The target is a sugar metabolism transcriptional regulator from Nitrogeniibacter.

Target sequence, possibly a single domain: MLLNRLRDTLKQRERASVQELSLALGMTPDALRAMLDTLERKGRVHKLPAQTNCGDCCKCNPDTLDVYAWSAPR

Starting antibody Fv, numbered sequentially along each chain: VH: EVQLVQSGAEVKKPGESLKISCKGSGYSFSIYGIGWVRQMPGKGLEWMGIIDLYRSDIRYSPSFQGQVTISADKSISTAYLQWSSLKASDTAMYYCARTRLNSRVLLFWGQGTLVTVSS VL: DIVMTQSPDSLAVSLGERATINCKSSQSLYDEDWGDNLLAWYQQKPGQPPKLLIYWASTRASGVPDRFSGSGSGTDFTLTISSLQAEDVAVYYCQQTLEAPDTFGQGTKVEIK

Predicted structure:
């Protein structure tokens, strides 16, 4: 399931940007962001505060630098 | 290098107040949780509660609800545990610990703060 | 609250031999959203803070020797030290993080026989 792949990717990496997730999952950033928005509303993921960690993402769309993590169980 | 440095040992009398600190460094303080764990002399580990700094959410074990206050000051990367009125039964080692990013699992631990409460 | 029960309370093992510690929970620790059992193992040597060994029942934390392994699911979990070393003398705790309060087991003291 795509949801399981996203969860497992975020578990393995702890955190990932939209760009990193797009590459890992083979989804466009827009489709991925729509899924992340839905999961965030459901409390399954959360966006991390902006960081100055700009590895090979410096040339990317600023929105693809948004970093997400899978939410801890309640 | 991730470090959690706790305030020094305390010797107090019953009825006194106390606030001990846990200062984090080497990581982004505001995106992790800080848990507090009590260990009474010769006893096991007891989960007291946690502050999730991302959500500013505080959860207490029922055994400690109303007995202590967990708080933090993000501007100085410091979490706190405090008592308004100490009892002799509060004599213990108190640990703070930072979670893993995606869980409440306690990954990095402070050195502990020994609190001794005696008349 | 989820009750965590370890066995045995203490255990003496010869150097190089296998040590096995069991942990039972009063309810299943499997979280469907997380896709894992939310069970962790900690080691505490005298005078030191606890150290995380295993999380998600079987995942070794960074820097933990591979002689430490975790297994089990649901309500029954095991920490195995495949070849006990002198530095492994410690108290070992399991912990669940499925539902707050994130309860610990009572601990298992491991000694050299």
């Amino acid at each position: 399931m795509l949801l399981n792949r996203l969860r497992d990717t975020l578990k393995q990496r702890e955190r990932a940007s939209v760009q990193e997730l797009s590459l890992a999952l083979g989804m466009t950033p827009d489709a991925l962001r729509a899924m992340l928005d839905t999961l965030e509303r459901k409390g399954r993921v959360h966006k991390l505060p902006a960081q100055t960690n700009c590895g090979d993402c410096c040339k990317c769309n600023p929105d693809t630098l948004d970093v997400y993590a899978w939410s801890a169980p309640r | 290098e991730v470090q959690l440095v706790q305030s020094g040992a305390e010797v107090k009398k019953p009825g006194e107040s106390l606030k001990i600190s846990c200062k984090g460094s080497g990581y982004s303080f505001s995106i992790y949780g800080i848990g507090w764990v009590r260990q009474m002399p010769g006893k096991g580990l007891e989960w007291m509660g946690i502050i999730d700094l991302y959500r500013s959410d505080i959860r207490y074990s029922p055994s400690f609800q109303g007995q202590v206050t967990i708080s933090a000051d993000k501007s100085i990367s410091t979490a706190y545990l405090q008592w308004s009125s100490l009892k002799a039964s509060d004599t213990a080692m108190y640990y703070c610990a930072r979670t893993r990013l995606n869980s409440r699992v306690l990954l990095f631990w402070g050195q502990g703060t020994l609190v001794t409460v005696s008349s | 609250d989820i009750v965590m029960t370890q066995s045995p309370d203490s255990l003496a093992v010869s150097l190089g031999e296998r040590a096995t510690i069991n942990c039972k929970s009063s309810q299943s620790l499997y979280d469907e959203d997380w896709g894992d059992n939310l069970l962790a193992w900690y080691q505490q040597k005298p005078g030191q803070p606890p150290k995380l060994l295993i999380y998600w029942a079987s995942t070794r934390a960074s820097g933990v020797p591979d002689r430490f392994s975790g297994s089990g699911s649901g309500t029954d979990f095991t920490l195995t030290i495949s070849s006990l070393q002198a530095e492994d003398v410690a108290v070992y705790y399991c912990q669940q993080t499925l539902e707050a309060p994130d309860t610990f087991g009572q601990g298992t003291k491991v000694e050299i026989k």

All structures and effects on binding described here are computed, and none has been tested experimentally.

In the first round, with VL D33N in place, the antibody is predicted to bind the target better than the starting design. The original aspartate in CDR-L1 lies against target R44 and forms a salt bridge with it. Asparagine replaces that bridge with a hydrogen bond, bonds to the backbone of target S71, and meets target W70 through both packing and a main-chain hydrogen bond. VH R59 and VH N102 also gain bonds to the target backbone. An amide can donate as well as accept hydrogen bonds, which may suit this site better than a charge. The variant becomes the baseline.

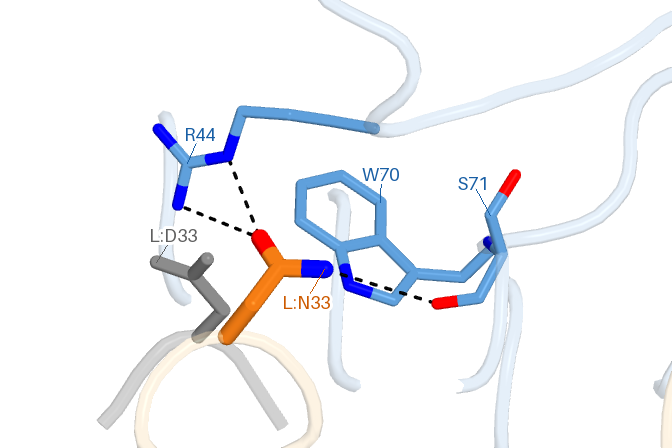
VL D33N is shown with the old side chain in gray, the new one in orange, and target R44, W70 and S71 in blue. The close-ups each come from a single predicted structure, whose polar contacts are dashed; the discussion ignores those that don't recur across predictions.

If VH R104Y is made on this baseline, predicted binding is poorer. The CDR-H3 arginine hydrogen-bonds to the backbone of target P73 and R74, whereas tyrosine rests against R74 and keeps only the bond to that residue. Target R74 also loses its salt bridge with VH D57 and its hydrogen bond with VH R59. New contacts from VH R55 and VH R100 apparently do not compensate, and the substitution is dropped.

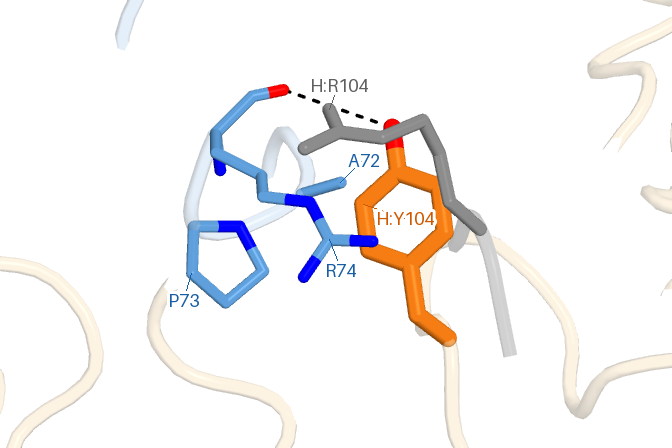
VH R104Y is shown beside target A72, P73 and R74.

The VH L101F variant is set against the baseline in round three, and its computed binding is superior. At this CDR-H3 position, leucine and phenylalanine both lie against target E14, R15 and L48, so no new partner explains the gain. The broad, flat ring may cover L48 and the aliphatic portions of the two charged residues more fully. Although VH I31 and VH N102 lose some packing, the substitution is carried forward, making the baseline VL D33N + VH L101F.

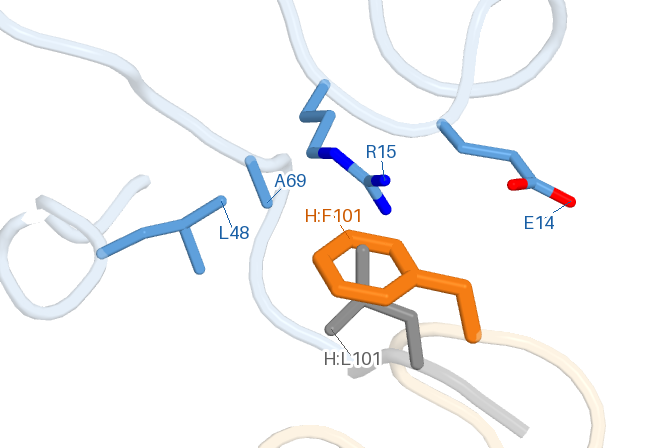
VH L101F is shown with target E14, R15, L48 and A69.

Once VL N33W is made, the antibody is expected to grip the target far more loosely than the baseline does. Tryptophan still touches target R44 and W70, but the hydrogen bonds to R44, W70 and S71 all disappear. This suggests that the value of VL position 33 lies in its polar interactions, which a larger contact surface cannot replace. Asparagine stays.

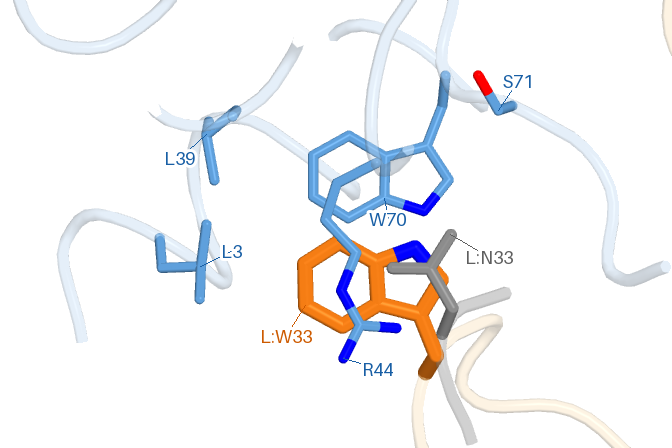
VL N33W is shown among target L3, L39, R44, W70 and S71.

Round five returns to VH R104Y, now alongside VH F101. It is predicted to hurt binding severely. Tyrosine leans on target R74 but makes neither of the arginine's bonds to the P73 and R74 backbone, and VH R59 loses its bond as well. Target R74 gains a salt bridge with VL D102 and a hydrogen bond with the VL T97 backbone, seemingly a poor exchange. The baseline is unchanged.

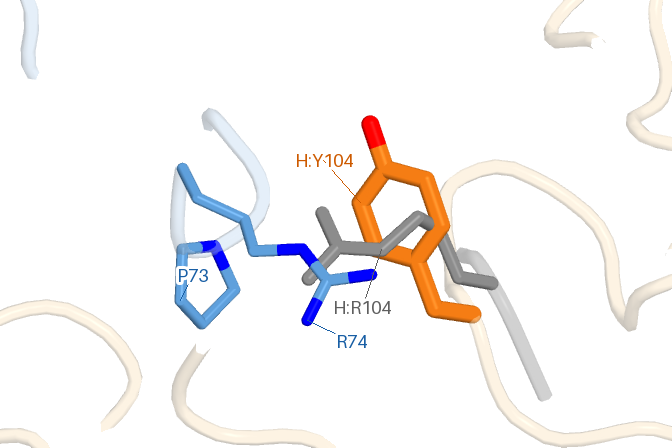
VH R104Y is shown next to target P73 and R74.

With VH S103T in place, the modeled antibody binds about as well as the baseline. This CDR-H3 serine has no consistent contact with the target, and threonine, larger by a methyl group, only grazes target A72. An added hydrogen bond from VL N33 to the backbone of target R44 brings no discernible benefit, so serine is retained.

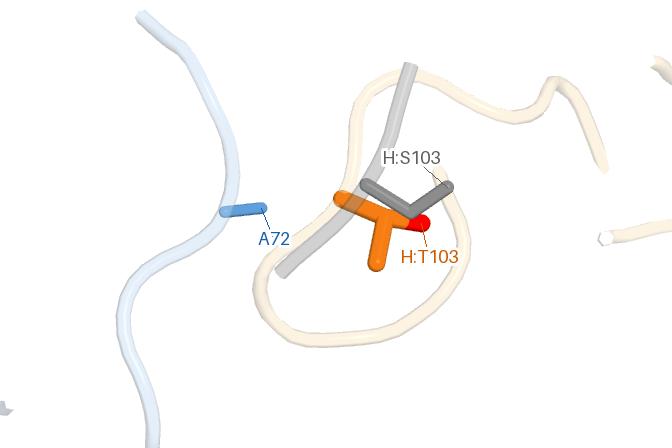
VH S103T is shown with target A72.

If VH F101I is made, binding is expected to be much poorer. Isoleucine meets the same target residues as phenylalanine, namely E14, R15 and L48, so its contacts alone do not explain the decline. Branching close to the main chain may fit the surface less well or shift CDR-H3. Consistent with a shift, VH N102 gains packing against target H46 and A69 while VH R104 loses its bond to the target R74 backbone. Phenylalanine is kept.

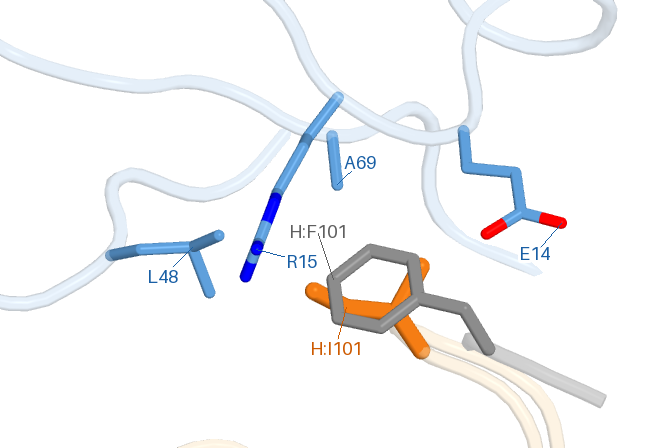
VH F101I is shown beside target E14, R15, L48 and A69.

In round eight, VL W34E is compared with the baseline, and its predicted binding is markedly inferior. The CDR-L1 tryptophan spans target K11, W70, S71 and A72, and its backbone hydrogen-bonds to K11. The glutamate variant cannot be placed reliably on the target, so its contacts are unknown. A negative charge might seem attractive near a lysine, but glutamate probably cannot replace an indole that bridges a helix, a strand and a loop. The substitution is discarded.

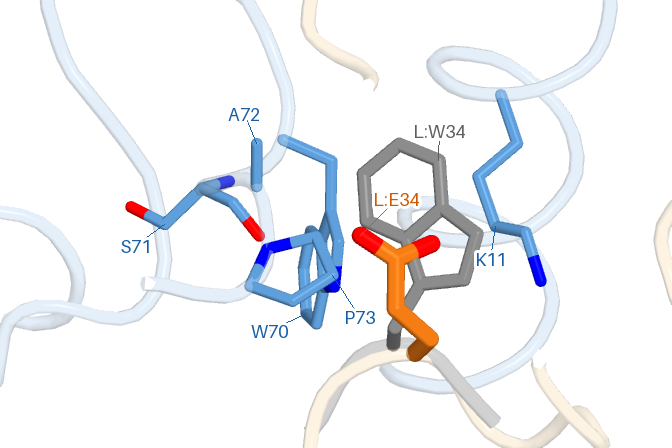
VL W34E is shown with target K11, W70, S71, A72 and P73.

Once VL N33D restores the starting residue, the antibody is predicted to hold the target much more loosely. The salt bridge with target R44 returns and the main-chain bond to target W70 survives, but the packing on W70 and the bond to the target S71 backbone are lost. As in the first round, the neutral amide appears more useful than charge pairing, and asparagine remains.

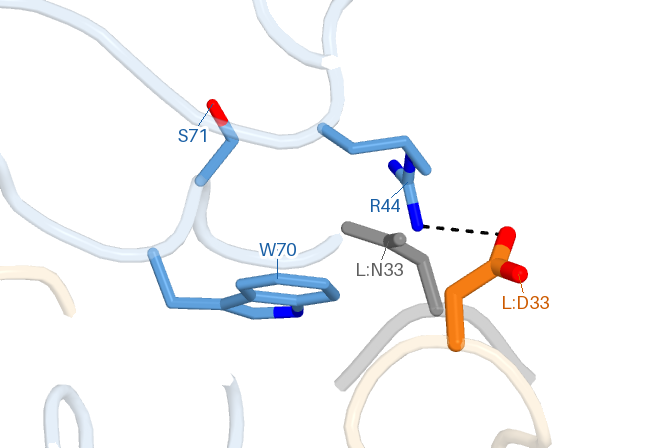
VL N33D is shown beside target R44, W70 and S71.

The tenth round concerns VH F101R, which greatly weakens modeled binding. Arginine preserves the packing against target E14, R15 and L48, but it brings a positive charge close to R15 and forms no salt bridge with E14. Repulsion, together with loss of the aromatic face, is a plausible cause. The baseline keeps its phenylalanine.

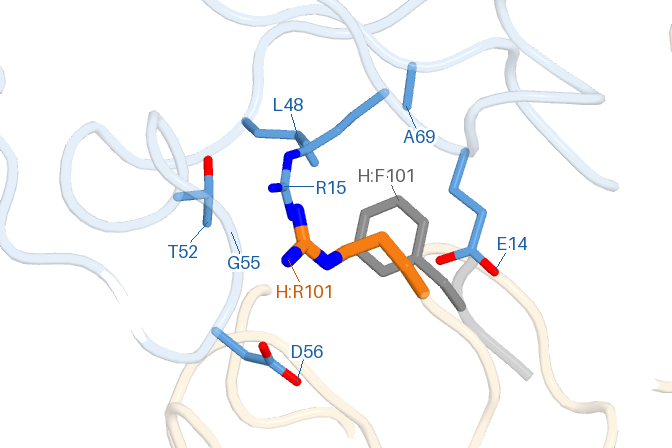
VH F101R is shown among target residues including E14, R15, L48 and A69.

With VL G35L in place, the antibody is predicted to bind far worse. The glycine, which follows VL W34 in CDR-L1, only brushes the helical target residues R7 and K11. No dependable binding arrangement emerges for the leucine variant. Its bulk may crowd the helix or distort the antibody loop, although there are no contacts to confirm either idea. Leucine is not adopted.

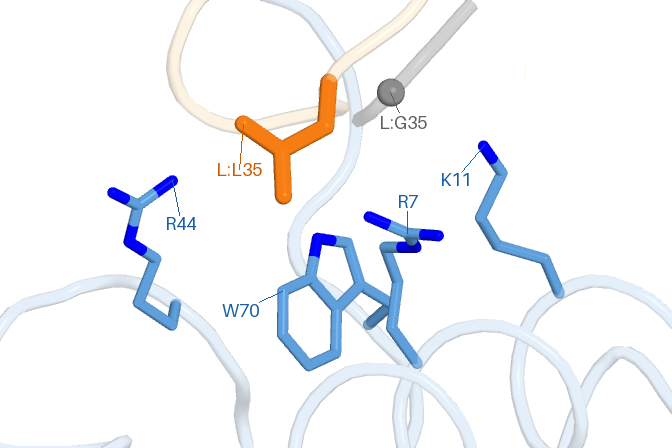
VL G35L is shown with target R7, K11, R44 and W70.

If VL G35A is made, computed binding is better. Where glycine scarcely reaches the helix, alanine settles against target R7, and nearby VL N33 gains a hydrogen bond to the backbone of target R44. Taken with the leucine result, this suggests a space that accommodates a methyl group but not a long, branched side chain. Alanine may also steady the loop. The baseline becomes VL D33N + VH L101F + VL G35A.

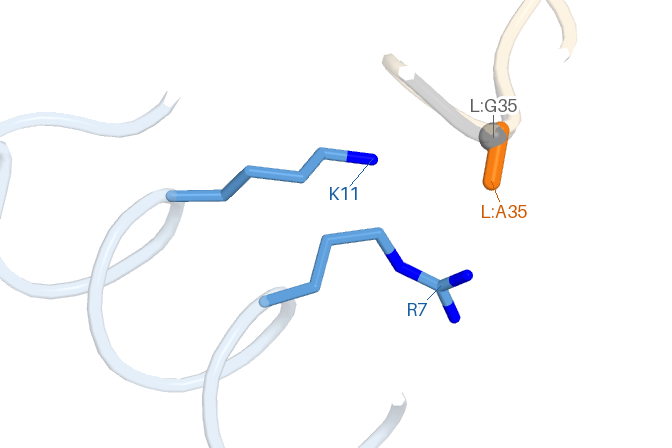
VL G35A is shown next to target R7 and K11.

When VH R104Y is set against this updated baseline, its predicted binding is far inferior. Tyrosine again trades the hydrogen bonds to the target P73 and R74 backbone for packing on R74. Salt bridges form between VL D102 and target R74 and between VH R100 and target E14, without rescuing the variant. In all three backgrounds, the bond to target P73 and the VH R59 bond to target R74 are lost, making these losses a likely common cause. Arginine is retained.

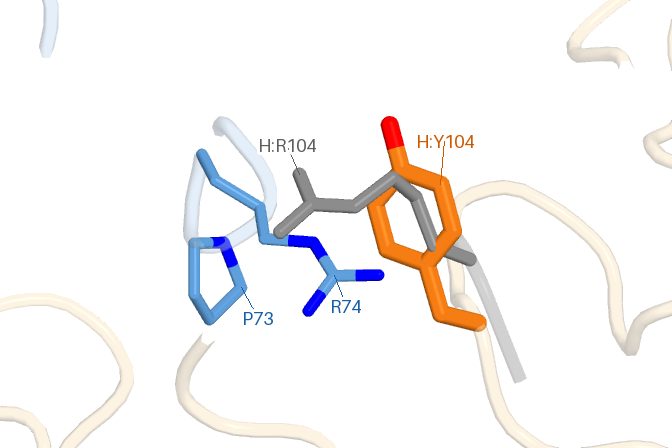
VH R104Y is shown with target P73 and R74.

Once VH Y54L is made, the antibody is expected to grip the target about as tightly as the baseline does. The CDR-H2 tyrosine covers target H46, L48 and P49, while leucine reaches only P49. The ring's additional contacts therefore seem to contribute little, or their loss is offset in some way the contacts do not reveal. With no gain, tyrosine stays.

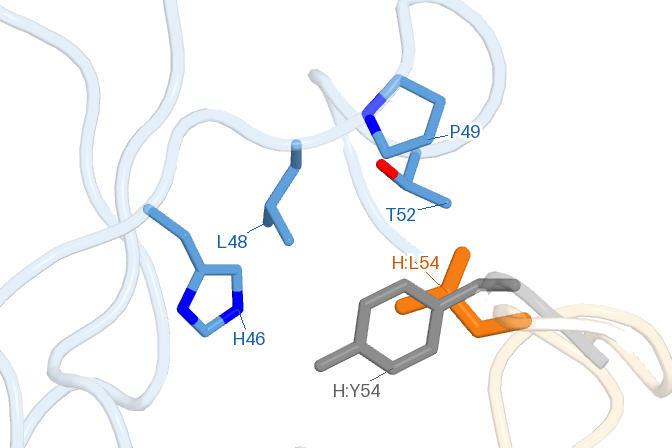
VH Y54L is shown beside target H46, L48, P49 and T52.

Round fifteen turns to VH S28D, which leaves predicted binding essentially unchanged. Neither serine nor aspartate at this CDR-H1 position makes a lasting contact with the target. The added charge presumably faces solvent, and it is not carried forward.

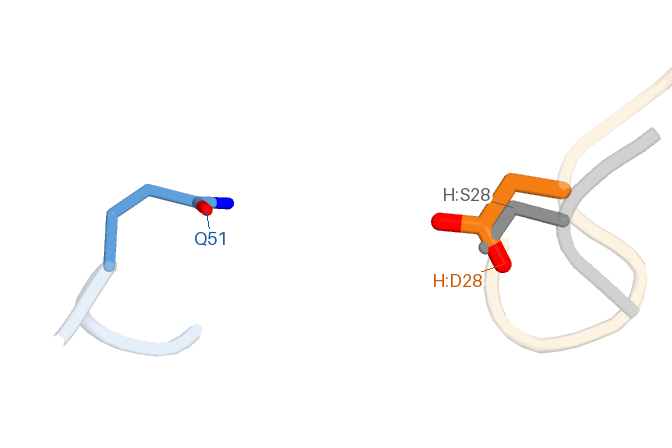
VH S28D is shown with target Q51.

With VL L98P in place, modeled binding is about the same as before. The CDR-L3 leucine rests on target P73, whereas proline makes only glancing contact with target P73 and R74. That the site tolerates both reduced packing and a more constrained backbone suggests a peripheral role. The baseline keeps leucine.

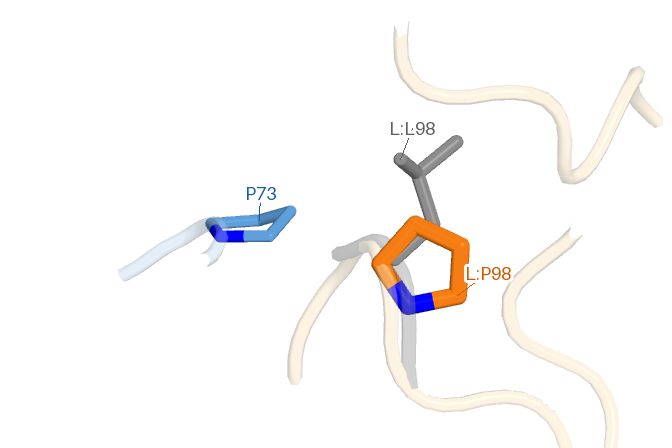
VL L98P is shown next to target P73.

If VL N33S is made, binding is predicted to be much poorer. Serine keeps only the main-chain hydrogen bond to target W70, giving up the bonds to target R44 and S71 and the packing on R44 and W70. Polarity alone seems insufficient, probably because serine is too short to reach the partners of the amide. Asparagine is kept.

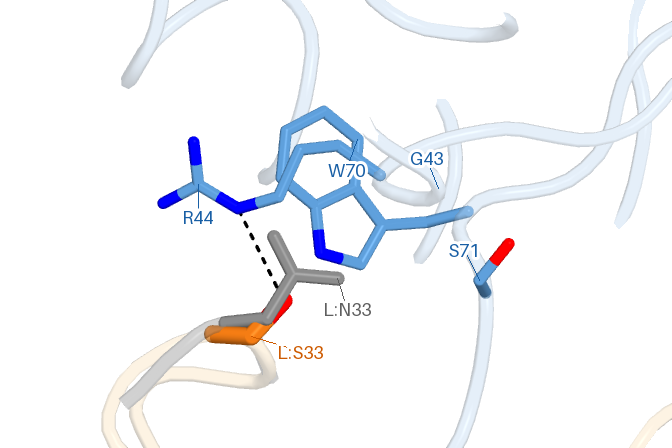
VL N33S is shown among target G43, R44, W70 and S71.

The VH N102R variant is weighed against the baseline, and its computed binding is greatly inferior. The CDR-H3 asparagine hydrogen-bonds to the backbone of target W70, while the arginine variant yields no trustworthy model of the complex. A long, charged side chain may not fit so close to the target strand, but this remains conjecture. The substitution is rejected.

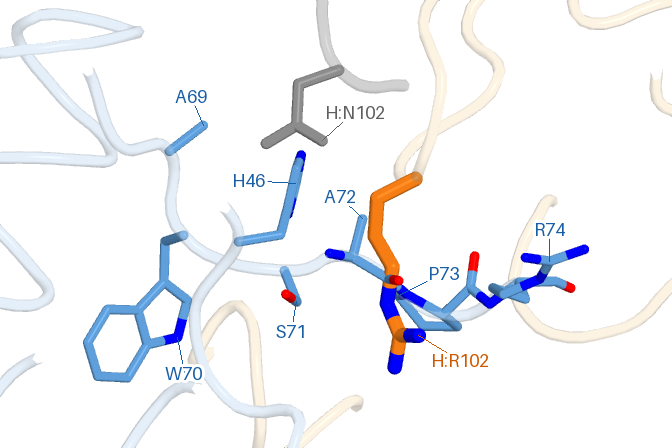
VH N102R is laid onto the earlier design's pose, with target H46, A69 and W70 through R74.

The best design overall is VL D33N + VH L101F + VL G35A. It is predicted to bind far better than the starting antibody, and its interface is modeled with confidence.

Its sequence is: VH: EVQLVQSGAEVKKPGESLKISCKGSGYSFSIYGIGWVRQMPGKGLEWMGIIDLYRSDIRYSPSFQGQVTISADKSISTAYLQWSSLKASDTAMYYCARTRFNSRVLLFWGQGTLVTVSS VL: DIVMTQSPDSLAVSLGERATINCKSSQSLYDENWADNLLAWYQQKPGQPPKLLIYWASTRASGVPDRFSGSGSGTDFTLTISSLQAEDVAVYYCQQTLEAPDTFGQGTKVEIK

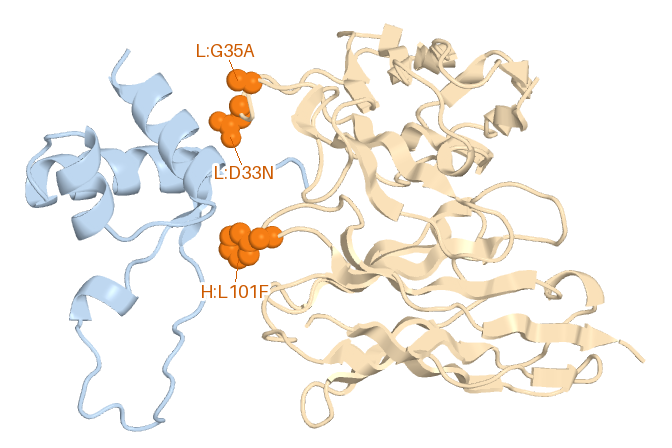
The whole final complex is shown with the target in pale blue, the antibody in pale orange, and the side chains that differ from the start as orange spheres.

The predictions favor a binder that engages this target chiefly through CDR-L1 and CDR-H3. In CDR-L1, they prefer asparagine at VL 33, where it links target R44, W70 and S71 more completely than aspartate, serine or tryptophan does. VL 34 is best left as a tryptophan spanning target K11 and W70 through A72, and VL 35 favors a small alanine against target R7. In CDR-H3, the preferred residues are an aromatic phenylalanine at VH 101 over target E14, R15 and L48, a compact asparagine at VH 102 bonded to the target W70 backbone, and an arginine at VH 104 bonded to the backbone of target P73 and R74. Salt bridges from VL D36 to target K11 and from VH D57 to target R74 accompany these contacts, although neither position is varied.

The models disfavor giving up hydrogen bonds to the target backbone in exchange for bulk or charge, as with tyrosine at VH 104 or aspartate at VL 33. They also argue against glutamate at VL 34, leucine at VL 35, isoleucine or arginine at VH 101, and arginine at VH 102. VH 28, VH 54, VH 103 and VL 98 each tolerate the one substitution tried, without benefit. The predicted gains come from modest changes that refine hydrogen bonding and fit where the antibody already meets the target.